The target is a DUF507 family protein from Aquificota.

Target sequence: MMSRERMFYLAEKISDELKKSGIKIKDSRKLRSVIINTLTEEVRFFETLDREARDRISKMSKPVAEGSGEWLALYERYFEEAFRKRVRI

Starting minibinder: MDEEEIDLVELLSKLSDEEKRFVKRLYSNIMEEVVGDDDPETREVVFKAVVKAVVEFWDWFRKEIIELRN

Here is the predicted structure of the unmutated complex.
Amino acid sequence: MMSRERMFYLAEKISDELKKSGIKIKDSRKLRSVIINTLTEEVRFFETLDREARDRISKMSKPVAEGSGEWLALYERYFEEAFRKRVRI
Amino acid sequence: MDEEEIDLVELLSKLSDEEKRFVKRLYSNIMEEVVGDDDPETREVVFKAVVKAVVEFWDWFRKEIIELRN
């Protein structure tokens, strides 16, 4: 589960970049909430992809050590496949 | 300013399709709900800020999900 502290950190980084640019921000409190809400939705989406990828690896007949180079390669492939099933690109 | 266009294309080419989706959603929400002006310079600034943040977020996200579970 993504922590609120890390979401706030990302939101502050974006806010800082925008403030340094000098663009007009209608409501700075709304900026923070828009970013946090978007992050929350994306985290839930990616957690679904992560779970599916891990599940596929765990069901393989040959065990693959989590964190190994082979595991990471399979994870990336299966994560990508899970993504493409849900998002037509 | 071709250099600005090239930088944006190069940044996008480094992104996975998952990152591109996230960038697009975050950029659109910020532009629609928070930013007062909708001109090319403003769009570019917001887009770059979002891309930079998403790249940092995605690397952190992978570490949280894969490497730091223990």
């Amino acid at each position: 589960m993504m922590s609120r502290e890390r979401m706030f950190y990302l939101a502050e980084k974006i806010s800082d970049e925008l403030k340094k640019s000098g663009i007009k921000i209608k409501d700075s409190r709304k900026l923070r909430s828009v970013i946090i809400n978007t992050l929350t939705e994306e985290v839930r989406f990616f957690e679904t992809l992560d779970r599916e990828a891990r599940d596929r690896i765990s069901k393989m007949s040959k065990p693959v050590a989590e964190g190994s180079g082979e595991w990471l390669a399979l994870y990336e492939r299966y994560f990508e496949e899970a993504f493409r099933k849900r998002v037509r690109i | 300013m071709d250099e600005e266009e090239i930088d944006l294309v190069e940044l996008l080419s480094k992104l996975s399709d998952e990152e591109k989706r996230f960038v697009k959603r975050l950029y659109s929400n910020i532009m629609e709900e928070v930013v007062g002006d909708d001109d090319p310079e403003t769009r570019e600034v917001v887009f770059k800020a979002v891309v930079k943040a998403v790249v940092e977020f995605w690397d952190w996200f992978r570490k949280e999900i894969i490497e730091l579970r223990n």

Every structure here is computed, and each verdict on binding comes from a prediction about the interface, not from a measurement.

## Variant 1: position 62

Q: The starting design is our first template. Its Arg62, in helix 3, makes no lasting contact with the target. Is predicted binding gained or reduced with Arg62→Gln?

A: Neither; it's about unchanged, so the template stays. Gln62 also makes no lasting contact, which probably explains why the charge matters little.

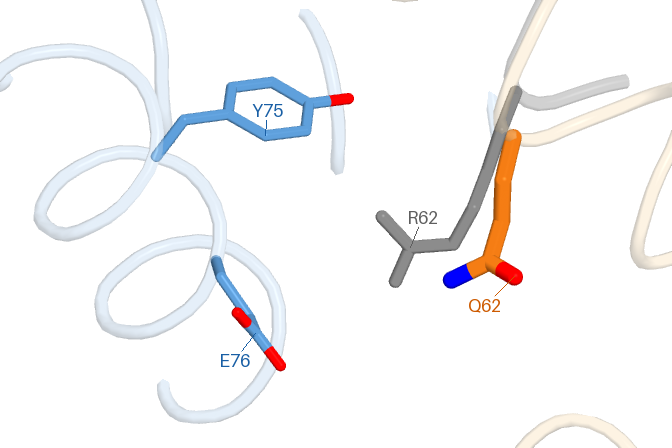
Arg62→Gln near target Tyr75 and Glu76, with the old side chain gray, the new one orange and target residues blue. Dashes in these pictures mark polar contacts in a single prediction; the text goes by what most predictions agree on, which may be fewer bonds.

## Variant 2: position 65

Q: Binder Ile65, in helix 3, rests against target Asp50. Is Ile65→Phe predicted to be deleterious to binding?

A: No, it is neutral, and we keep Ile. The ring lies against target Glu47 instead, and trading one acidic neighbour for another seems to offer a hydrophobic side chain little.

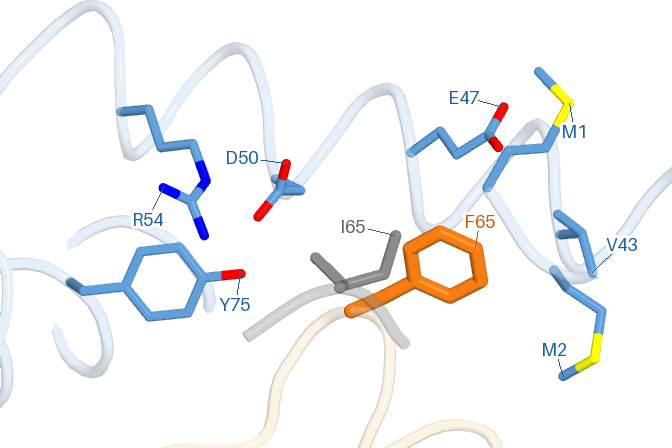
Ile65→Phe with target Glu47, Asp50 and Arg54.

## Variant 3: positions 63 and 64

Q: Further up helix 3, binder Lys63 has no steady partner, while Glu64 lies against target Arg6 and forms a salt bridge with it. How does Lys63→Arg + Glu64→Asp fare against the template in the prediction?

A: It fares better and becomes the template. Asp64 keeps the salt bridge and adds a hydrogen bond to the backbone of target Met1, while Arg63 stays unengaged. The shorter acid may be better placed, though the edits are not tested separately.

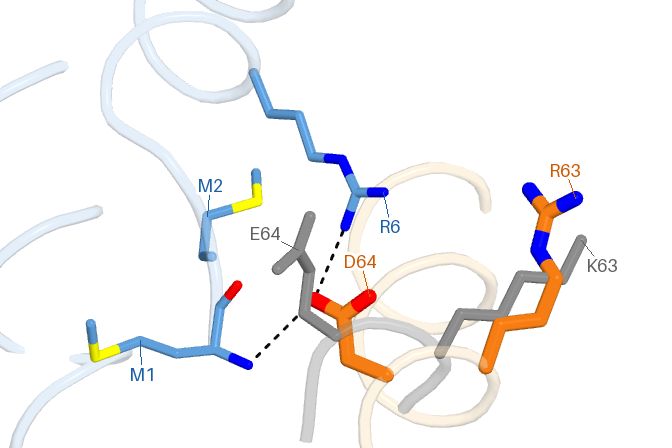
Lys63→Arg + Glu64→Asp with target Met1, Met2 and Arg6.

## Variant 4: positions 21, 22 and 25

Q: In binder helix 2, Arg21 pairs with target Glu42 and touches Phe45 and Phe83. Binder Phe22 meets target Leu39, Glu42 and Phe46, and binder Arg25 bridges to target Glu41 and Glu42. Is Arg21→His + Phe22→Ile + Arg25→Asn a neutral change for predicted binding?

A: No, it's beneficial, and all three edits enter the template. His21 and Asn25 hydrogen-bond to target Glu42, and His21 sits against Phe45, Phe83 and Val87. Ile22 gives up target Leu39, which binder Phe57 now reaches. Compact side chains may fit here well enough to outweigh the lost salt bridges, but no single edit can take the credit.

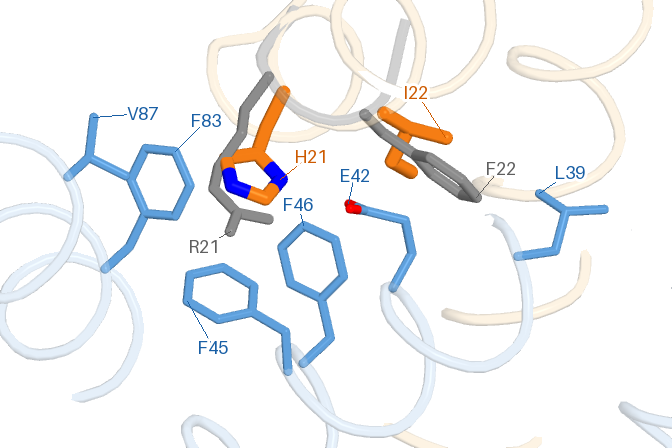
Arg21→His and Phe22→Ile with target Glu42, Phe45, Phe46 and Phe83.

## Variant 5: positions 26, 29 and 57

Q: In helix 2, binder Leu26 covers target Ile35 and Thr38, and binder Asn29 hydrogen-bonds to that threonine. Across in helix 3, Phe57 touches target Leu10, Leu39 and Val43. Is Leu26→Asn + Asn29→Asp + Phe57→Val predicted to bind more strongly?

A: No, it appears to bind far more weakly and is dropped. Asp29 preserves the hydrogen bond, but Asn26 loses target Ile35, and Val57 reaches only target Tyr9 and Leu10. Stripping hydrophobic cover from the middle of the interface is the likely cost.

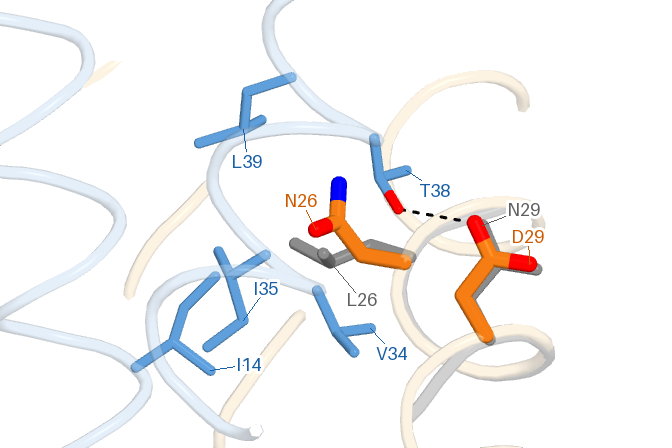
Leu26→Asn and Asn29→Asp with target Ile35, Thr38 and Leu39.

## Variant 6: positions 49 and 66

Q: Along binder helix 3, Ala49 touches target Glu17, and Ile66 touches target Tyr75. Is predicted binding gained or reduced with Ala49→Ile + Ile66→Met?

A: Neither, so the template stands. Ile49 adds target Ile14 and Leu18, and Met66 adds Phe79. Losses elsewhere, including the salt bridge from binder Glu33 to target Lys30, may offset the extra packing.

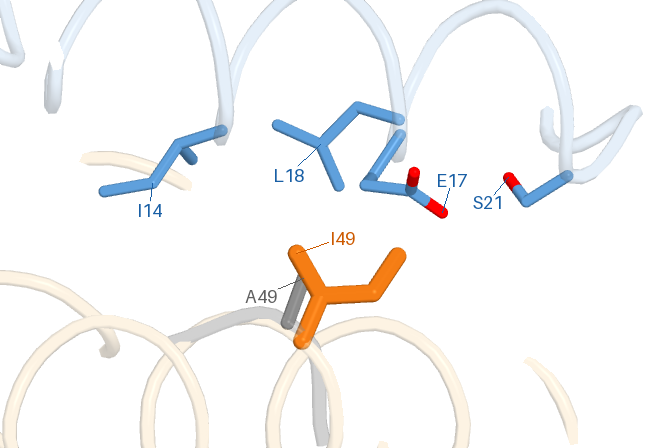
Ala49→Ile with target Ile14, Glu17 and Leu18.

## Variant 7: positions 37 and 69

Q: Binder Asp37, in a loop, only grazes target Lys24. Binder Arg69, in the tail, lies against the like-charged target Arg54. Is Asp37→Asn + Arg69→Met predicted to be deleterious?

A: No, it is neutral and is not adopted. Asn37 remains marginal, while Met69 settles against target Gly67, Trp71 and Leu72. Removing a repulsion sounds helpful, but a presumably mobile tail may contribute little either way.

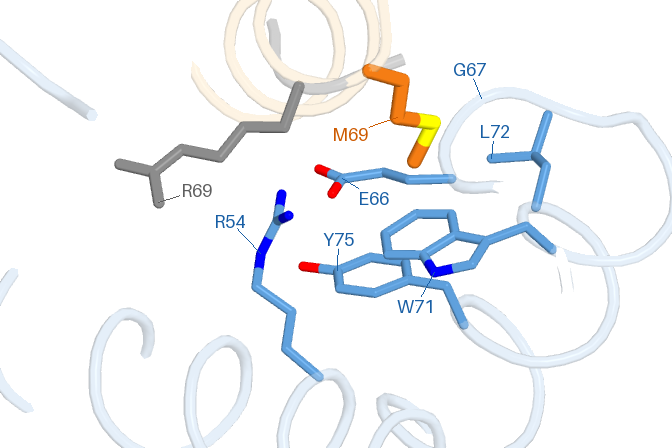
Arg69→Met with target Arg54, Gly67, Trp71 and Leu72.

## Variant 8: position 61

Q: Binder Phe61, in helix 3, contacts target Val43, Phe46 and Glu47. How is Phe61→Ile predicted to fare against the template?

A: It fares better, giving us a new template, and this edit acts alone. Ile61 touches only target Phe46, but its neighbours gain: binder Phe57 reaches target Glu42, and binder Ile65 reaches target Glu47. The smaller hydrophobic side chain probably lets the helix seat more comfortably.

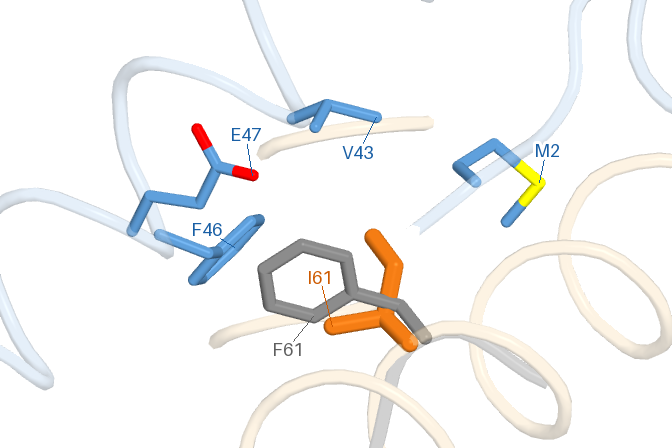
Phe61→Ile with target Val43, Phe46 and Glu47.

## Variant 9: position 37

Q: The binder's loop residue Asp37 still just brushes target Lys24. Is Asp37→Thr neutral for predicted binding?

A: Yes, neutral, and Asp stays. Thr37 is just as peripheral. Together with the Asn result, this suggests the negative charge is dispensable.

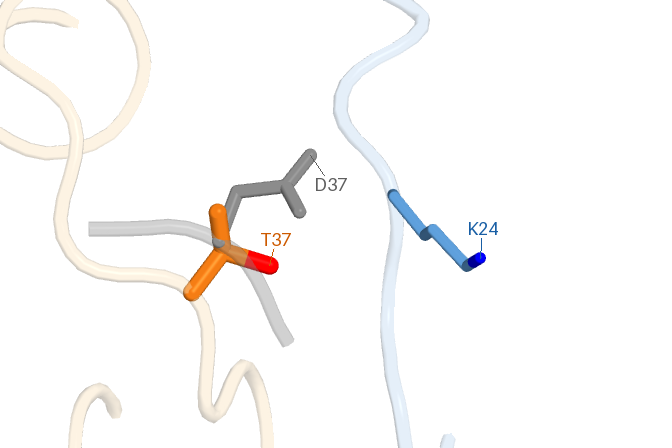
Asp37→Thr beside target Lys24.

## Variant 10: positions 18, 21 and 53

Q: Binder Glu18, early in helix 2, lies on target Phe46 and Phe83, near the like-charged Glu80. Binder His21 hydrogen-bonds to target Glu42 and touches Phe45, Phe83 and Val87. In helix 3, Ala53 meets target Ile14. Is Glu18→Pro + His21→Ser + Ala53→Gly predicted to bind more strongly?

A: No, it appears far weaker and is discarded. Pro18 keeps both aromatic contacts. Ser21 retains the hydrogen bond but loses target Phe45 and Val87, and Gly53 loses target Ile14, only skimming Leu10. Thinner packing may be responsible, along with the poor helix-forming tendencies of proline and glycine.

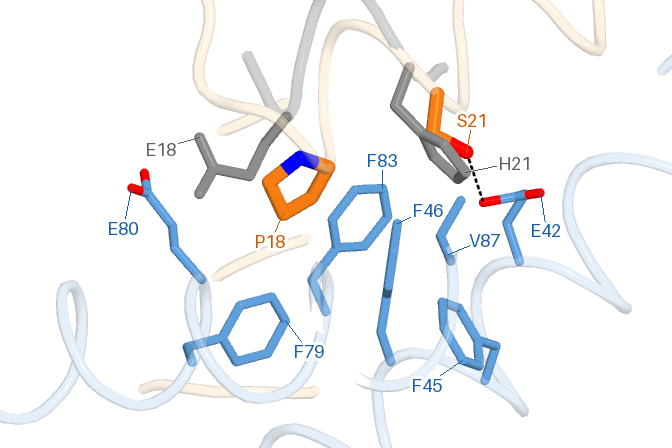
Glu18→Pro and His21→Ser with target Glu42, Phe45, Phe46 and Phe83.

## Variant 11: positions 18 and 34

Q: Binder Glu18 rests on target Phe46 and Phe83. At the other end of helix 2, Val34 makes a backbone-to-backbone hydrogen bond with target Lys26 and nestles against the target's Lys30, Leu31 and Val34. Is predicted binding gained or reduced with Glu18→Pro + Val34→Met?

A: Reduced, and greatly, so the template is kept. Pro18 holds its aromatic contacts, but Met34 touches only target Ile23, and the backbone bond is gone. Both ends of the helix may be disturbed, and we cannot apportion the blame.

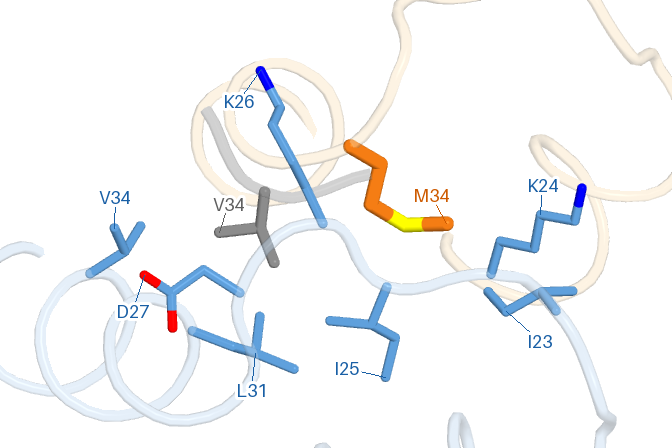
Val34→Met with target Ile23, Lys26, Leu31 and Val34.

## Variant 12: positions 42 and 49

Q: In binder helix 3, Thr42 touches target Ile23, and Ala49 touches target Glu17. Is Thr42→Ile + Ala49→Met predicted to be deleterious?

A: Yes, deleterious, and we leave it behind. Ile42 keeps the same partner and Met49 adds target Leu18, but binder Lys52 loses its salt bridge to target Glu17, and binder Val45 leaves target Ser21. The long methionine may crowd its neighbours, although Ile42 could contribute too.

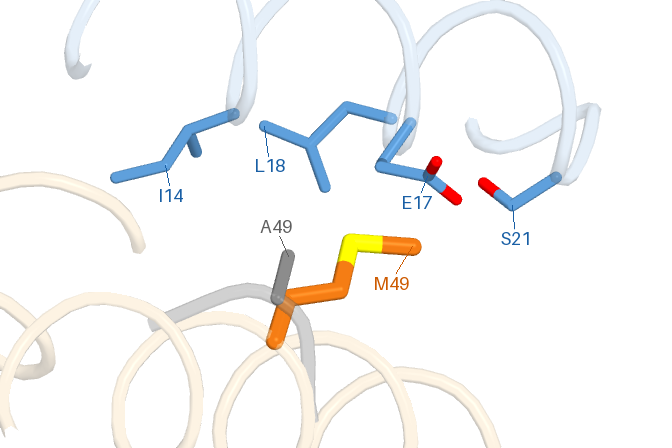
Ala49→Met with target Glu17, Leu18 and Ser21.

## Variant 13: position 66

Q: Late in helix 3, binder Ile66 now contacts target Tyr75 and Phe79. How does Ile66→Met on its own compare with the template in the prediction?

A: It fares about equally, so Ile remains. Met66 touches the same rings, suggesting that either hydrophobic shape serves.

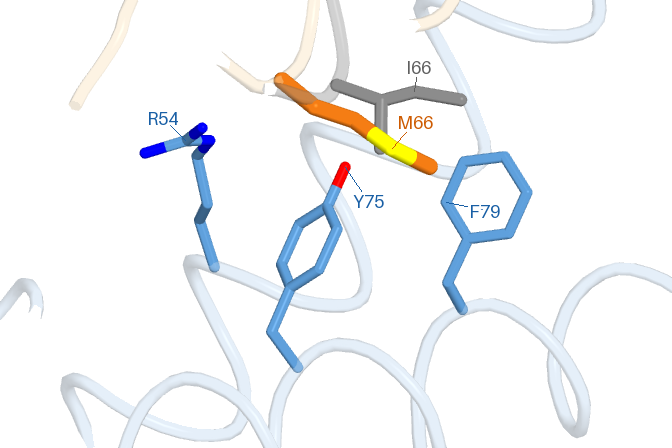
Ile66→Met with target Tyr75 and Phe79.

## Variant 14: positions 18 and 60

Q: Binder Glu18 spans target Phe46 and Phe83, while Trp60, in helix 3, covers target Met2, Arg6, Tyr9 and Leu10. Is Glu18→Asp + Trp60→Tyr neutral for predicted binding?

A: No, it's detrimental, and neither edit is kept. Asp18 no longer reaches target Phe83, and Tyr60 retains only target Arg6. Both substitutions look conservative, yet the smaller side chains probably leave too much surface uncovered.

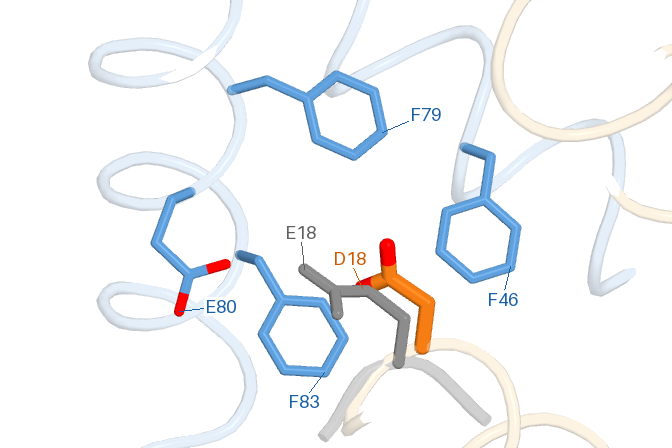
Glu18→Asp with target Phe46, Glu80 and Phe83.

## Variant 15: position 45

Q: Binder Val45, in helix 3, sits against target Ser21 and Ile23. Is Val45→Ile predicted to bind more strongly?

A: No, it appears comparable, and the template is unchanged. Ile45 has the same partners, so its extra carbon seems to find nothing new to cover.

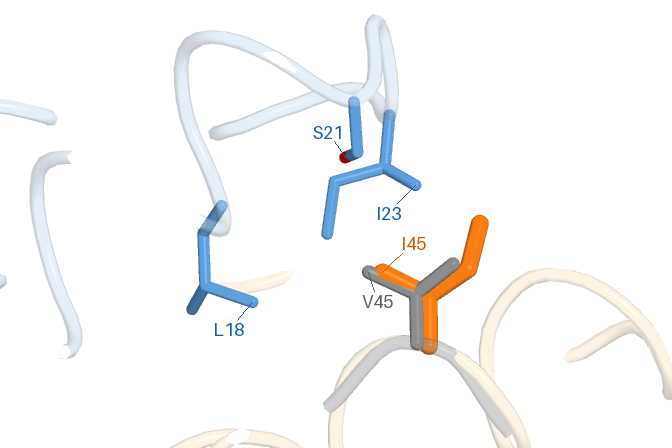
Val45→Ile with target Ser21 and Ile23.

## Variant 16: positions 18, 34 and 49

Q: Recall that binder Glu18 lies on target Phe46 and Phe83, binder Val34 bonds to the backbone of target Lys26, and binder Ala49 touches target Glu17. Is predicted binding gained or reduced with Glu18→Pro + Val34→Met + Ala49→Val?

A: Reduced, so it is set aside, though the fall is smaller than in variant 11, which lacks only Val49. That residue adds target Ile14 and Leu18, although binder Lys52 loses its salt bridge. Met34 now preserves the backbone bond and valine's contacts, so methionine need not break them. Pro18 loses target Phe83 and is common to several weakened variants, making it a suspect, though it is never tested alone.

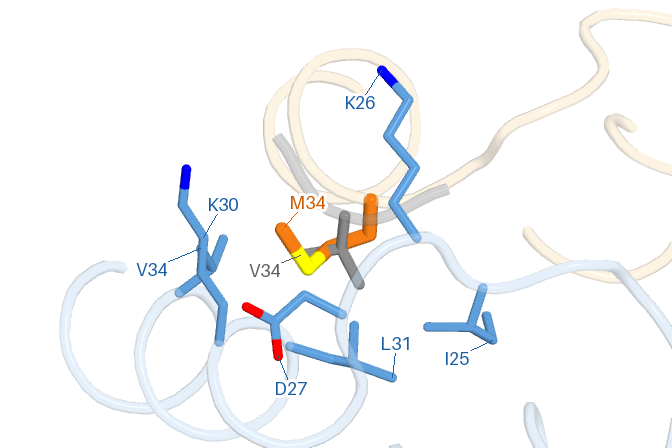
Val34→Met with target Lys26, Lys30, Leu31 and Val34.

## What the target wants

The best design is variant 8, carrying Arg21→His + Phe22→Ile + Arg25→Asn + Phe61→Ile + Lys63→Arg + Glu64→Asp. It is predicted to bind far better than the starting design, with a confidently modelled interface.

Final sequence: MDEEEIDLVELLSKLSDEEKHIVKNLYSNIMEEVVGDDDPETREVVFKAVVKAVVEFWDWIRRDIIELRN

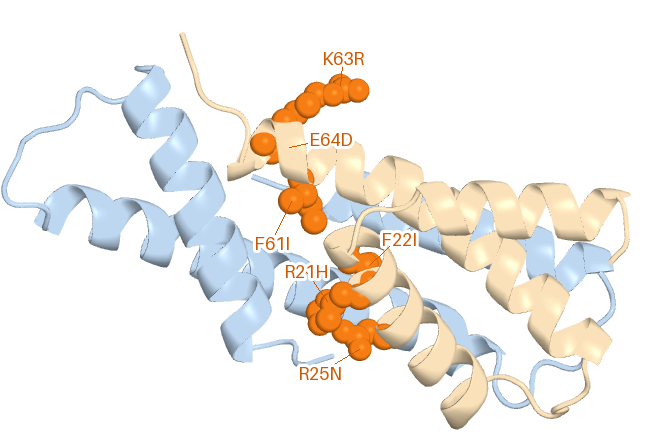
The whole final complex, with the target pale blue, the binder pale orange and side chains that differ from the start as orange spheres.

The predictions favor broad hydrophobic cover from binder helices 2 and 3. Binder Leu26 lies on target Ile35, while the large aromatics Phe57 and Trp60 cover the surface around target Leu10. Beside target Phe46, medium-sized isoleucines are favored over phenylalanines at binder positions 22 and 61, with only the latter shown in isolation.

They also favor well-placed polar groups: binder His21 and Asn25 at target Glu42, Asn29 at target Thr38, Lys52 at target Glu17, and Asp64 at target Arg6. Binder Val34 supplies a backbone bond to target Lys26, and Glu18 is worth keeping over the target's aromatic patch despite the like charge nearby.

Binder positions 37, 45, 62, 65, 66 and 69 appear tolerant of the changes tried, and extra bulk at 49 yields nothing better than the template. Although the evidence comes from combined edits, the predictions argue against proline or aspartate at 18, serine at 21, glycine at 53, a polar residue at 26, and smaller side chains at 57 and 60.